Engineer: What surface of the target does this binder cover?

Analyst: A mostly helical patch on EDD62_1522, a UPF0178 protein from Staphylococcaceae, where nonpolar side chains lie among acidic and polar ones. The structures and binding effects discussed here all come from computation, not measurement.

Engineer: The target sequence is: MNIIVDGDACPVISEVIDCAQYRNCVVTIVRSYHHYTTSEYPSFVTMKYVDDGPDAVDFEIVKNSLMHDIVITQDYGLASLLLNKNVIVVHHTGLIIDHDNIDRLLIQRYESAKIRRQHQKSRIKGPKKLTTQDKNMFKKKLLQIIERYEH

The starting design, a 63-residue minibinder with an N-terminal loop and three helices, is: PLPRFLHSRLFRRFYRFFLRRHGLRGSRRAVRAAWRRFMSLLNGGSSAADAAEEAAFRRLLRQ

Co-folded model of the target and the binder:
């Protein structure tokens, strides 16, 4: 089982690694070169570096993901592409993004963006910083997903 | 409401690249052709022409 994350954008990389530890899982972190790191990771973690550009990471993720791989993303546009490859798509909240909910999520994102543009100074809060409780909830949900699809 | 995949910035960049590369104007038919081509590349096109198109698109993404 391969779990793929956008190393430049994913807010729960440590939590993904924790969930994959002690399981038959590989974690692939896709990252642009301008985010190069000398940090050491466990042997089941693979770093894949691509040329700079936000869409280059996304292309690499979609190109290299296979059926039953898990991709962690909050980008619903990217999620829509991944669903066409039967990839398991998980939001950093632990929500499974699937064919049943993706259209609603896309509409909600569009409407929120429209409201922000109308207000010059957004009164809609930007992305919240994840709390320890948020991260623990994500870990619980990801572990359930891993156990469901491990075989 | 837009087709689901048009919400992807990645696909929209591929679509513009596809139109330019093939000398096409925008149309619903062109969107469908670009989508079929994009999915073919993502699922492992193996010809030399497939590799060249993918390489050209990857170069575009660096911009």
């Amino acid at each position: 089982m391969n779990i793929i994350v956008d190393g430049d954008a994913c807010p729960v990389i440590s939590e993904v690694i924790d969930c994959a530890q002690y399981r038959n899982c590989v974690v692939t972190i896709v990252r642009s070169y301008h985010h190069y790191t000398t940090s050491e990771y466990p042997s089941f973690v693979t770093m894949k570096y691509v040329d700079d550009g936000p869409d280059a990471v996304d292309f690499e993720i979609v190109k290299n993901s296979l059926m039953h791989d898990i991709v962690i993303t909050q980008d619903y546009g990217l999620a829509s592409l991944l669903l066409n490859k039967n990839v398991i798509v998980v939001h950093h909240t632990g929500l499974i993004i699937d064919h049943d909910n993706i259209d609603r999520l896309l509409i909600q994102r569009y409407e929120s963006a429209k409201i922000r543009r109308q207000h010059q100074k957004s009164r809609i809060k930007g992305p919240k910083k994840l709390t320890t409780q948020d991260k623990n909830m994500f870990k619980k949900k990801l572990l359930q997903i891993i156990e469901r699809y491990e075989h | 409401p837009l087709p689901r995949f048009l919400h992807s910035r990645l696909f929209r960049r591929f679509y513009r690249f596809f139109l330019r590369r093939h000398g096409l104007r925008g149309s619903r038919r062109a969107v469908r052709a670009a989508w079929r081509r994009f999915m073919s590349l993502l699922n492992g096109g193996s010809s030399a022409a497939d590799a060249a198109e993918e390489a050209a698109f990857r170069r575009l993404l660096r911009q």

Each step mutates the best design so far, the template. Is G to P at binder position 26 a stronger binder, a weaker binder or no change?

Analyst: No change is predicted. This loop position makes no lasting contact with the target as either glycine or proline, and it appears to tolerate the stiffer backbone. The starting design remains the template.

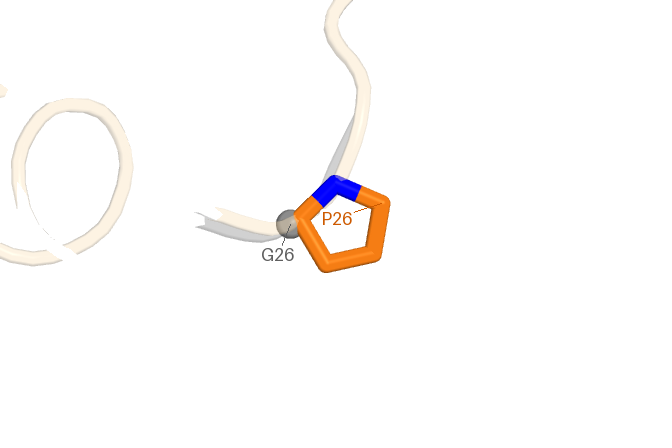
G to P at position 26, with no target residue near enough to draw; close-ups show old side chains gray, new ones orange and target residues blue. The close-ups each come from a single predicted structure, whose polar contacts are dashed; the text goes by what most predictions agree on, which may be fewer bonds.

Engineer: Do R to S at position 4, F to M at 5 and W to Q at 35 make it bind better?

Analyst: Yes, predicted binding goes up, and this becomes the template. Binder position 4 gives up a hydrogen bond to target H99, packing against I102 and a salt bridge to D103. Q35 loses the tryptophan's contacts with target L81 and N84, but the flexible M5 now packs against both, where F5 only grazed the surface. Binder L2 also gains target N84, and P3 gains S80 and L83. The loop seems to settle in better, though no single mutation can take the credit.

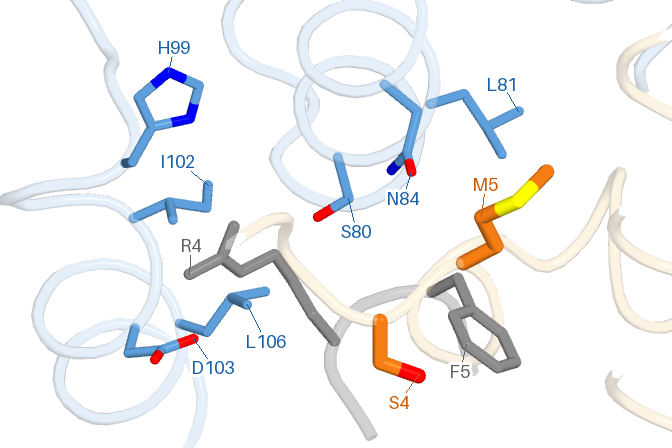
R to S at 4 and F to M at 5, with target S80, L81, N84, H99, I102 and D103.

Engineer: Is R to K at position 62 expected to increase affinity?

Analyst: No change is expected, so the template stays. In helix 3, lysine keeps arginine's packing and salt bridge with target D51. Either positive side chain seems to serve.

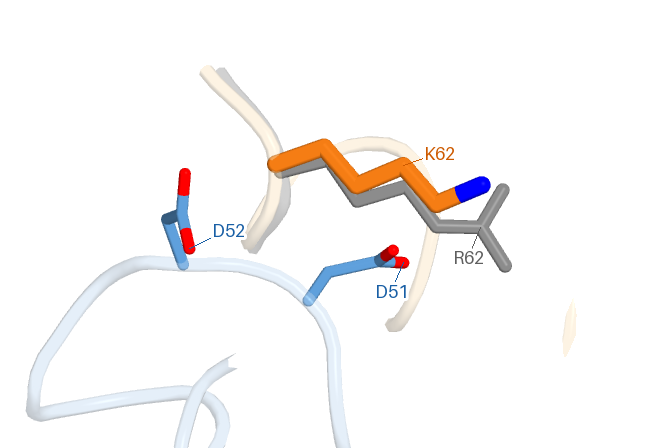
R to K at 62, with target D51 and D52.

Engineer: Which way does affinity move with H to T at position 7, L to F at 10 and L to W at 61?

Analyst: Sharply downward in the prediction, with no reliable bound arrangement. In the template, binder H7 rests on target L106, L10 on D58, F59 and L81, and L61 on D55 and F59. Larger aromatic rings may crowd the area around F59, but the three effects can't be separated.

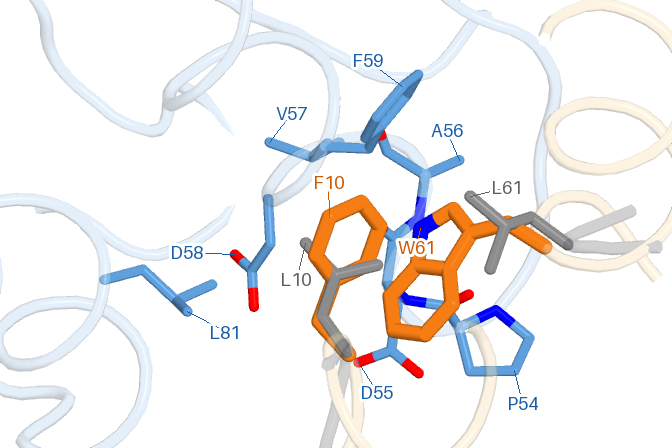
L to F at 10 and L to W at 61, with target D55, D58, F59 and L81.

Engineer: How do P to I at position 3, H to N at 7 and L to N at 10 compare with the template?

Analyst: The variant probably underperforms it badly, and its placement on the target is uncertain. Binder P3 normally lies against target S80, L83 and I102, with a backbone hydrogen bond to N84. Isoleucine may loosen that loop, N7 may lose target L106, and N10 brings a polar amide to a largely nonpolar spot.

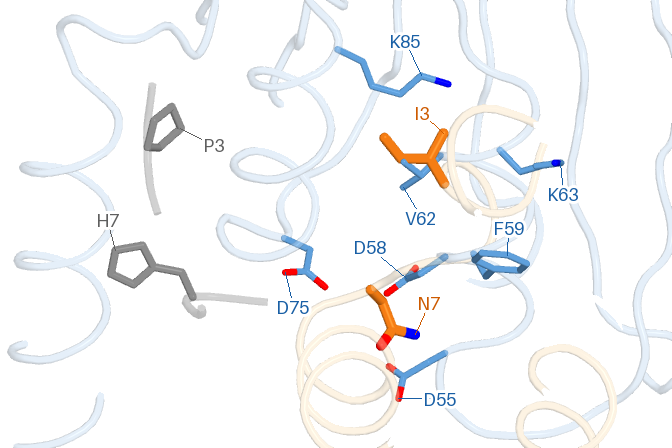
P to I at 3 and H to N at 7, with target residues including F59, V62 and K63.

Engineer: Tell me whether P to G at position 3 alone affects binding.

Analyst: It seems to: predicted binding weakens. Glycine holds none of proline's contacts. Binder S4 gains a backbone hydrogen bond to target S80, but L2 and M5 lose target N84, and L42 loses K63. The proline ring probably supplies both packing surface and rigidity, so the template keeps it.

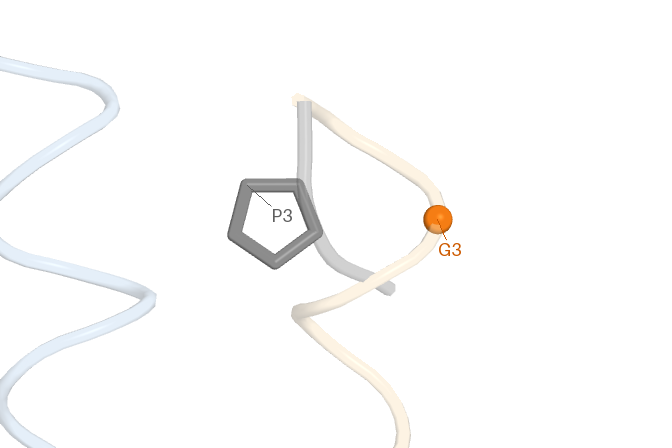
P to G at 3, with no target residue near enough to draw.

Engineer: Stronger, weaker or unchanged with P to A at position 1?

Analyst: Unchanged, by prediction, and the template stands. Both residues only brush target H99, so this terminal proline has little to lose.

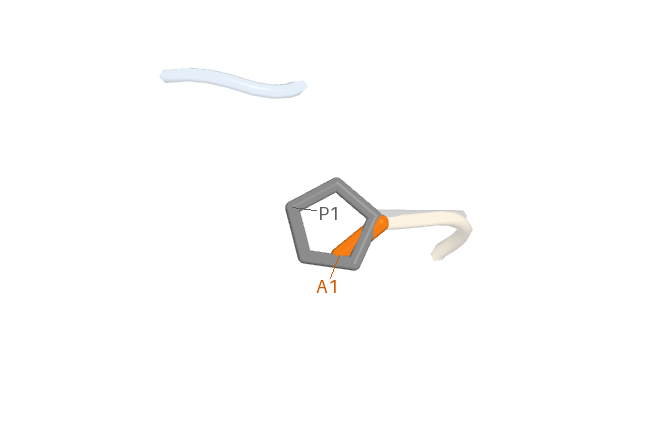
P to A at 1, with no target residue near enough to draw.

Engineer: Do L to D at position 2, R to E at 58 and L to D at 61 improve binding?

Analyst: No, it is predicted to bind far worse, with no convincing complex. Binder L2 packs against target N84, R58 against F59 while pairing with E60, and L61 against D55 and F59. The new carboxylates at 58 and 61 would face an already acidic surface, so repulsion and lost packing are plausible causes.

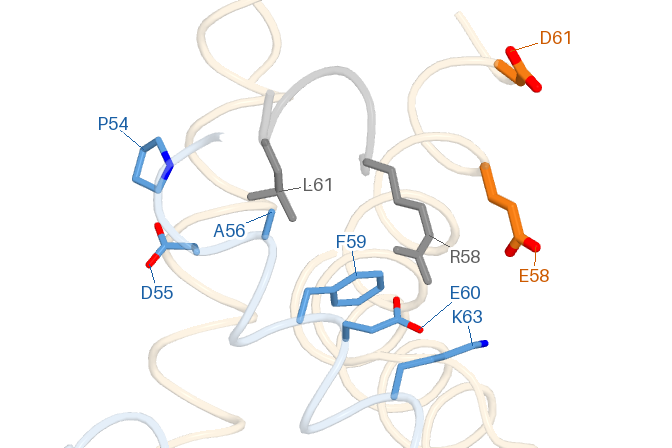
R to E at 58 and L to D at 61, with target D55, F59 and E60.

Engineer: Should we expect higher affinity from S to K at position 4, S to Q at 8 and L to W at 10?

Analyst: No, a large decrease is expected, and no dependable binding position emerges. Binder S4 hardly reaches the target, but the small S8 fits against target G77 and L81, with L10 also on L81. Glutamine and tryptophan may need more room than that area offers.

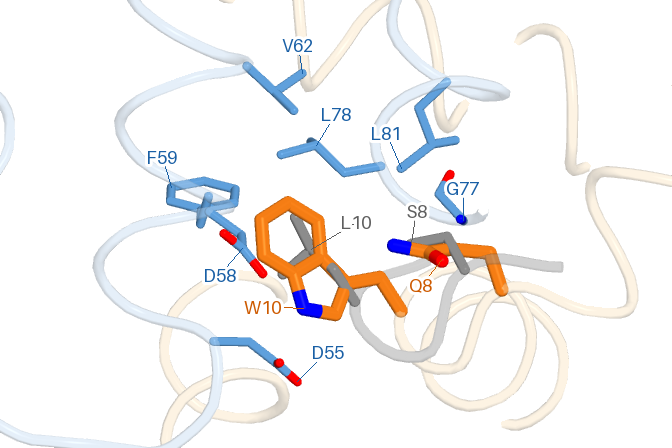
S to Q at 8 and L to W at 10, with target F59, G77 and L81.

Engineer: Where does affinity go with R to V at position 9, L to H at 10 and N to D at 43?

Analyst: Far downward, as modelled, leaving the bound arrangement unresolved. Valine can't reproduce the salt bridge from binder R9 to target D55, and histidine puts a polar ring where L10 meets target F59 and L81. Binder N43 only skims target K85, so the helix 1 mutations are likelier suspects.

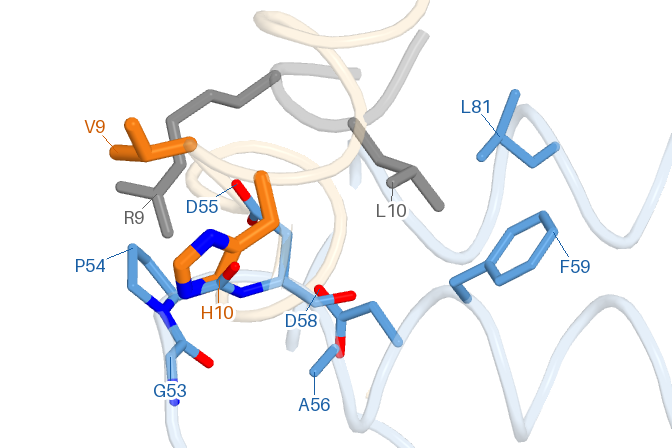
R to V at 9 and L to H at 10, with target D55, D58, F59 and L81.

Engineer: Evaluate L to M at position 2, F to Y at 38 and M to Q at 39.

Analyst: They probably fall far short of the template, giving no trustworthy complex. Binder L2 touches target N84, while in helix 2, F38 packs against target F59 and L81, and M39 against N84 and K85. The added hydroxyl and amide could be costly to bury, though neither is tested alone.

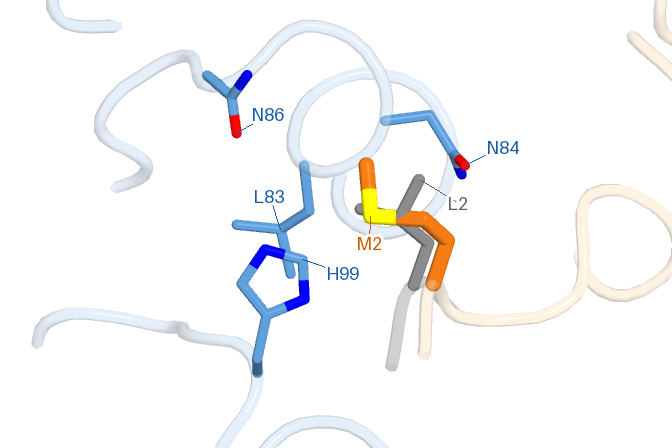
L to M at 2, with target L83, N84, N86 and H99.

Engineer: Does L to V at position 42 affect binding?

Analyst: It seems to: predicted binding improves, and V42 joins the template. In helix 2, valine keeps leucine's packing against target F59, V62 and K85, along with the backbone hydrogen bond to K85. It lets go of target K63, which binder E54 now packs against. The shorter side chain may leave that lysine better placed beside its acidic partner.

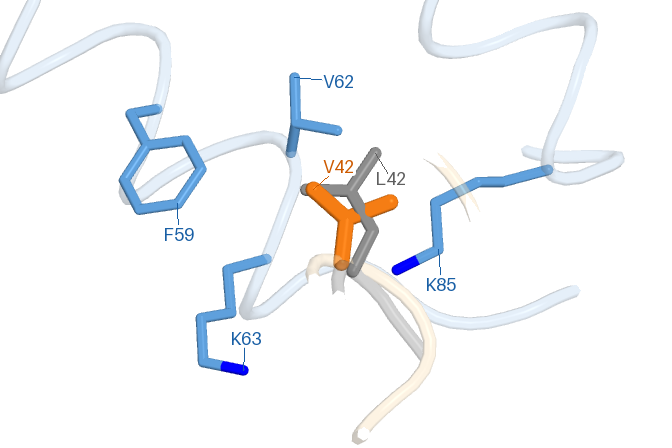
L to V at 42, with target F59, V62, K63 and K85.

Engineer: Stronger, weaker or no change for S to R at position 4?

Analyst: No change is predicted, so S4 stays. Arginine regains hydrogen bonding to target H99, packing against I102 and the salt bridge to D103. Meanwhile binder L2 loses target N84, and P3 loses S80 and L83. The loop appears to trade one grip for another, which suggests that serine alone doesn't explain the earlier gain.

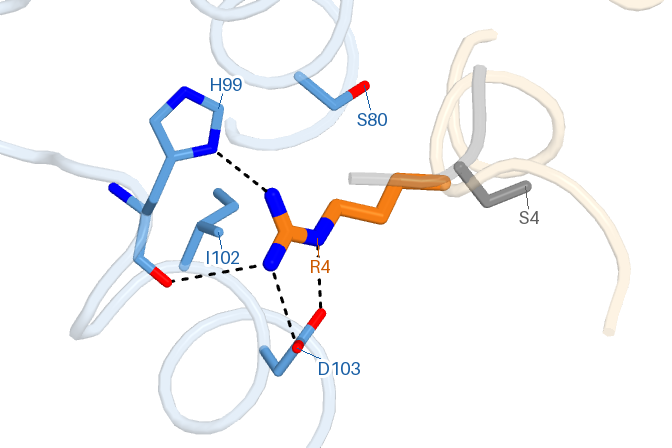
S to R at 4, with target S80, H99, I102 and D103.

Engineer: Is binding better with P to R at position 3, F to V at 17 and V to G at 31?

Analyst: No, it is predicted to be much worse, with no settled placement. Arginine replaces the proline that sits on target S80, L83 and I102. Binder F17 and V31 make no sustained target contact, but shrinking them could destabilize helices 1 and 2.

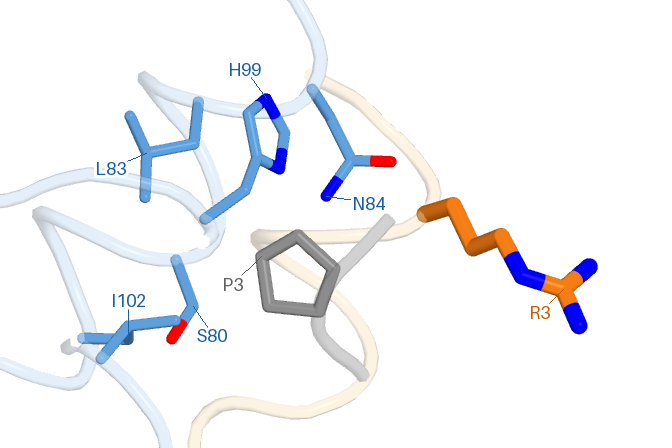
P to R at 3, with target S80, L83, N84 and I102.

Engineer: Is M to E at position 39 expected to raise affinity?

Analyst: No, a decrease is expected, so M39 stays. Methionine packs against target N84 and K85, whereas glutamate just grazes N84 and forms no salt bridge with the lysine. Binder L2 and P3 also lose contacts with target N84, S80 and L83. Nonpolar packing seems more useful here than an opposite charge.

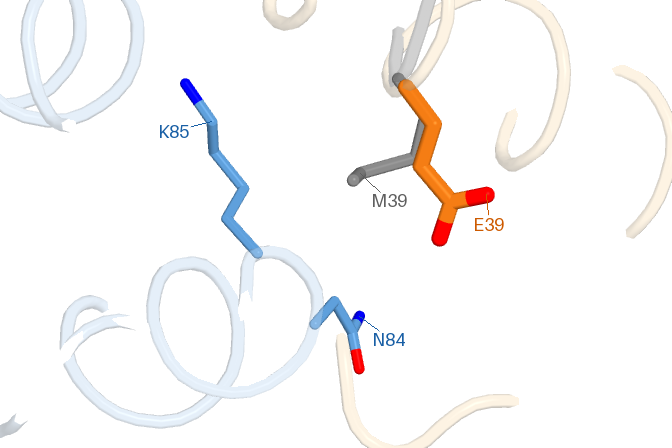
M to E at 39, with target N84 and K85.

Engineer: Which direction does affinity take with A to R at position 33?

Analyst: Steeply downward, in the prediction. Neither residue has a steady hold on the target from this helix 2 position, so the contacts don't explain the drop.

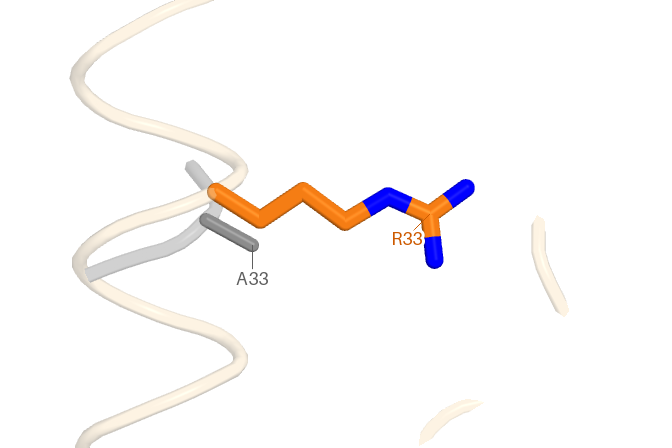
A to R at 33, with no target residue near enough to draw.

Engineer: How does L to N at position 10, by itself, compare with the template?

Analyst: It probably underperforms by a wide margin, and no credible complex forms. Binder L10 lies against target D55, D58, F59 and L81. Asparagine is similar in size but polar, so the nonpolar packing likely matters. This mutation could be enough to account for the earlier loss when it came with I3 and N7.

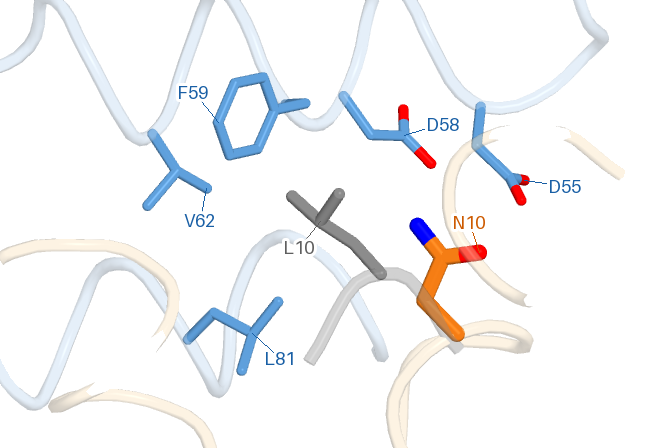
L to N at 10, with target D55, D58, F59 and L81.

Engineer: Tell me whether S to R at position 4, N to T at 43 and E to M at 53 affect binding.

Analyst: They seem to: predicted binding weakens greatly, and the placement becomes uncertain. R4 alone is neutral, which points to the other mutations or the combination. Yet binder N43 scarcely meets target K85 and E53 has no stable contact, so the interface offers no clear reason.

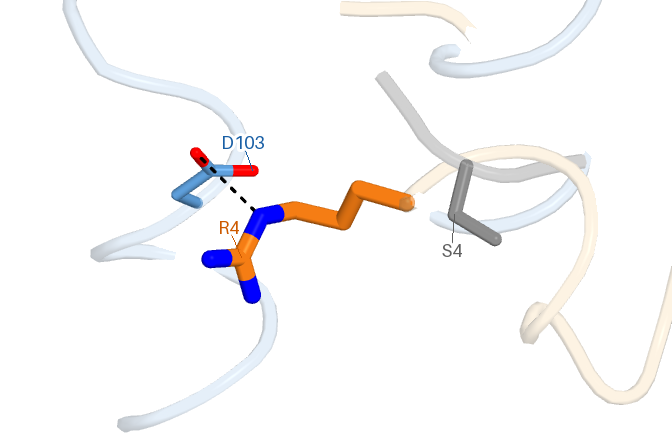
S to R at 4, with target D103.

Engineer: Stronger, weaker or unchanged with P to S at position 1, R to Y at 58 and L to I at 61?

Analyst: Much weaker, by prediction, without a reliable complex. Binder position 1 tolerates alanine, so helix 3 is more suspect. Tyrosine can't keep R58's salt bridge to target E60, and isoleucine's different branching may fit target D55 and F59 less well than L61 does.

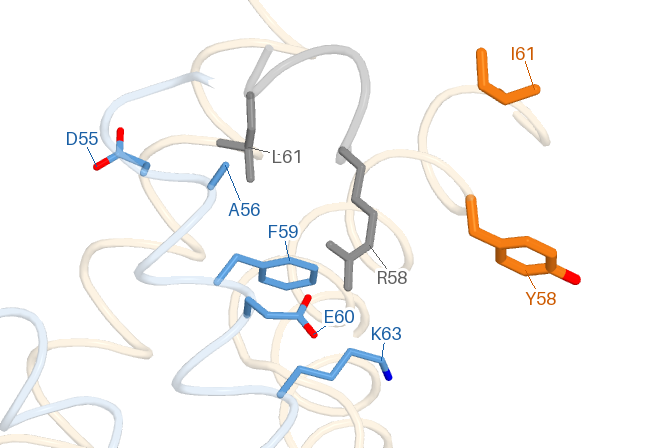
R to Y at 58 and L to I at 61, with target D55, F59 and E60.

Engineer: Which design comes out best overall?

Analyst: The one carrying R to S at position 4, F to M at 5, W to Q at 35 and L to V at 42. It is predicted to bind far better than the start, with a confidently modelled interface.

Its sequence is: PLPSMLHSRLFRRFYRFFLRRHGLRGSRRAVRAAQRRFMSLVNGGSSAADAAEEAAFRRLLRQ

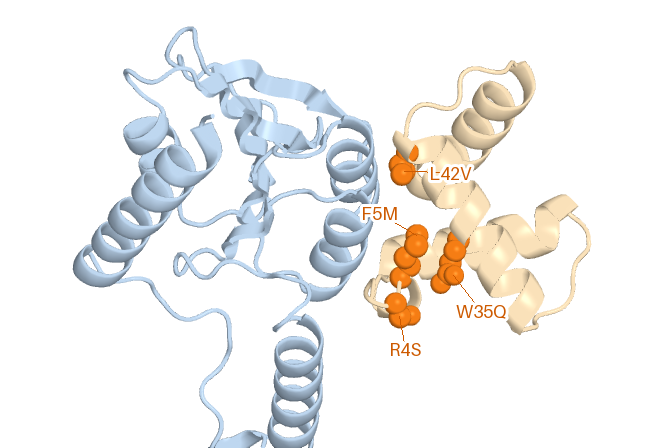
The final complex, with the target pale blue, the binder pale orange and side chains that differ from the start as orange spheres.

Engineer: So what does this target want from a binder?

Analyst: The predictions favor nonpolar packing around target F59 and L81, supplied by binder L10, F38, V42, F57 and L61. Position 10 favors leucine, and 42 does better with valine than leucine. Near target S80 to K85, they favor proline at binder position 3 and methionine at 39, with M5 alongside and a small residue at 8.

Around that center, the favored design matches charges: binder R9 and R13 with target D55, R58 with E60, arginine or lysine at 62 with D51, and E54 with K63.

The predictions argue against asparagine at binder position 10, glycine at 3, glutamate at 39 and, for unclear reasons, arginine at 33. Bulkier or more polar residues around target F59 and L81, and acids facing D55 and E60, also look unfavorable, though that evidence comes mostly from combined mutations.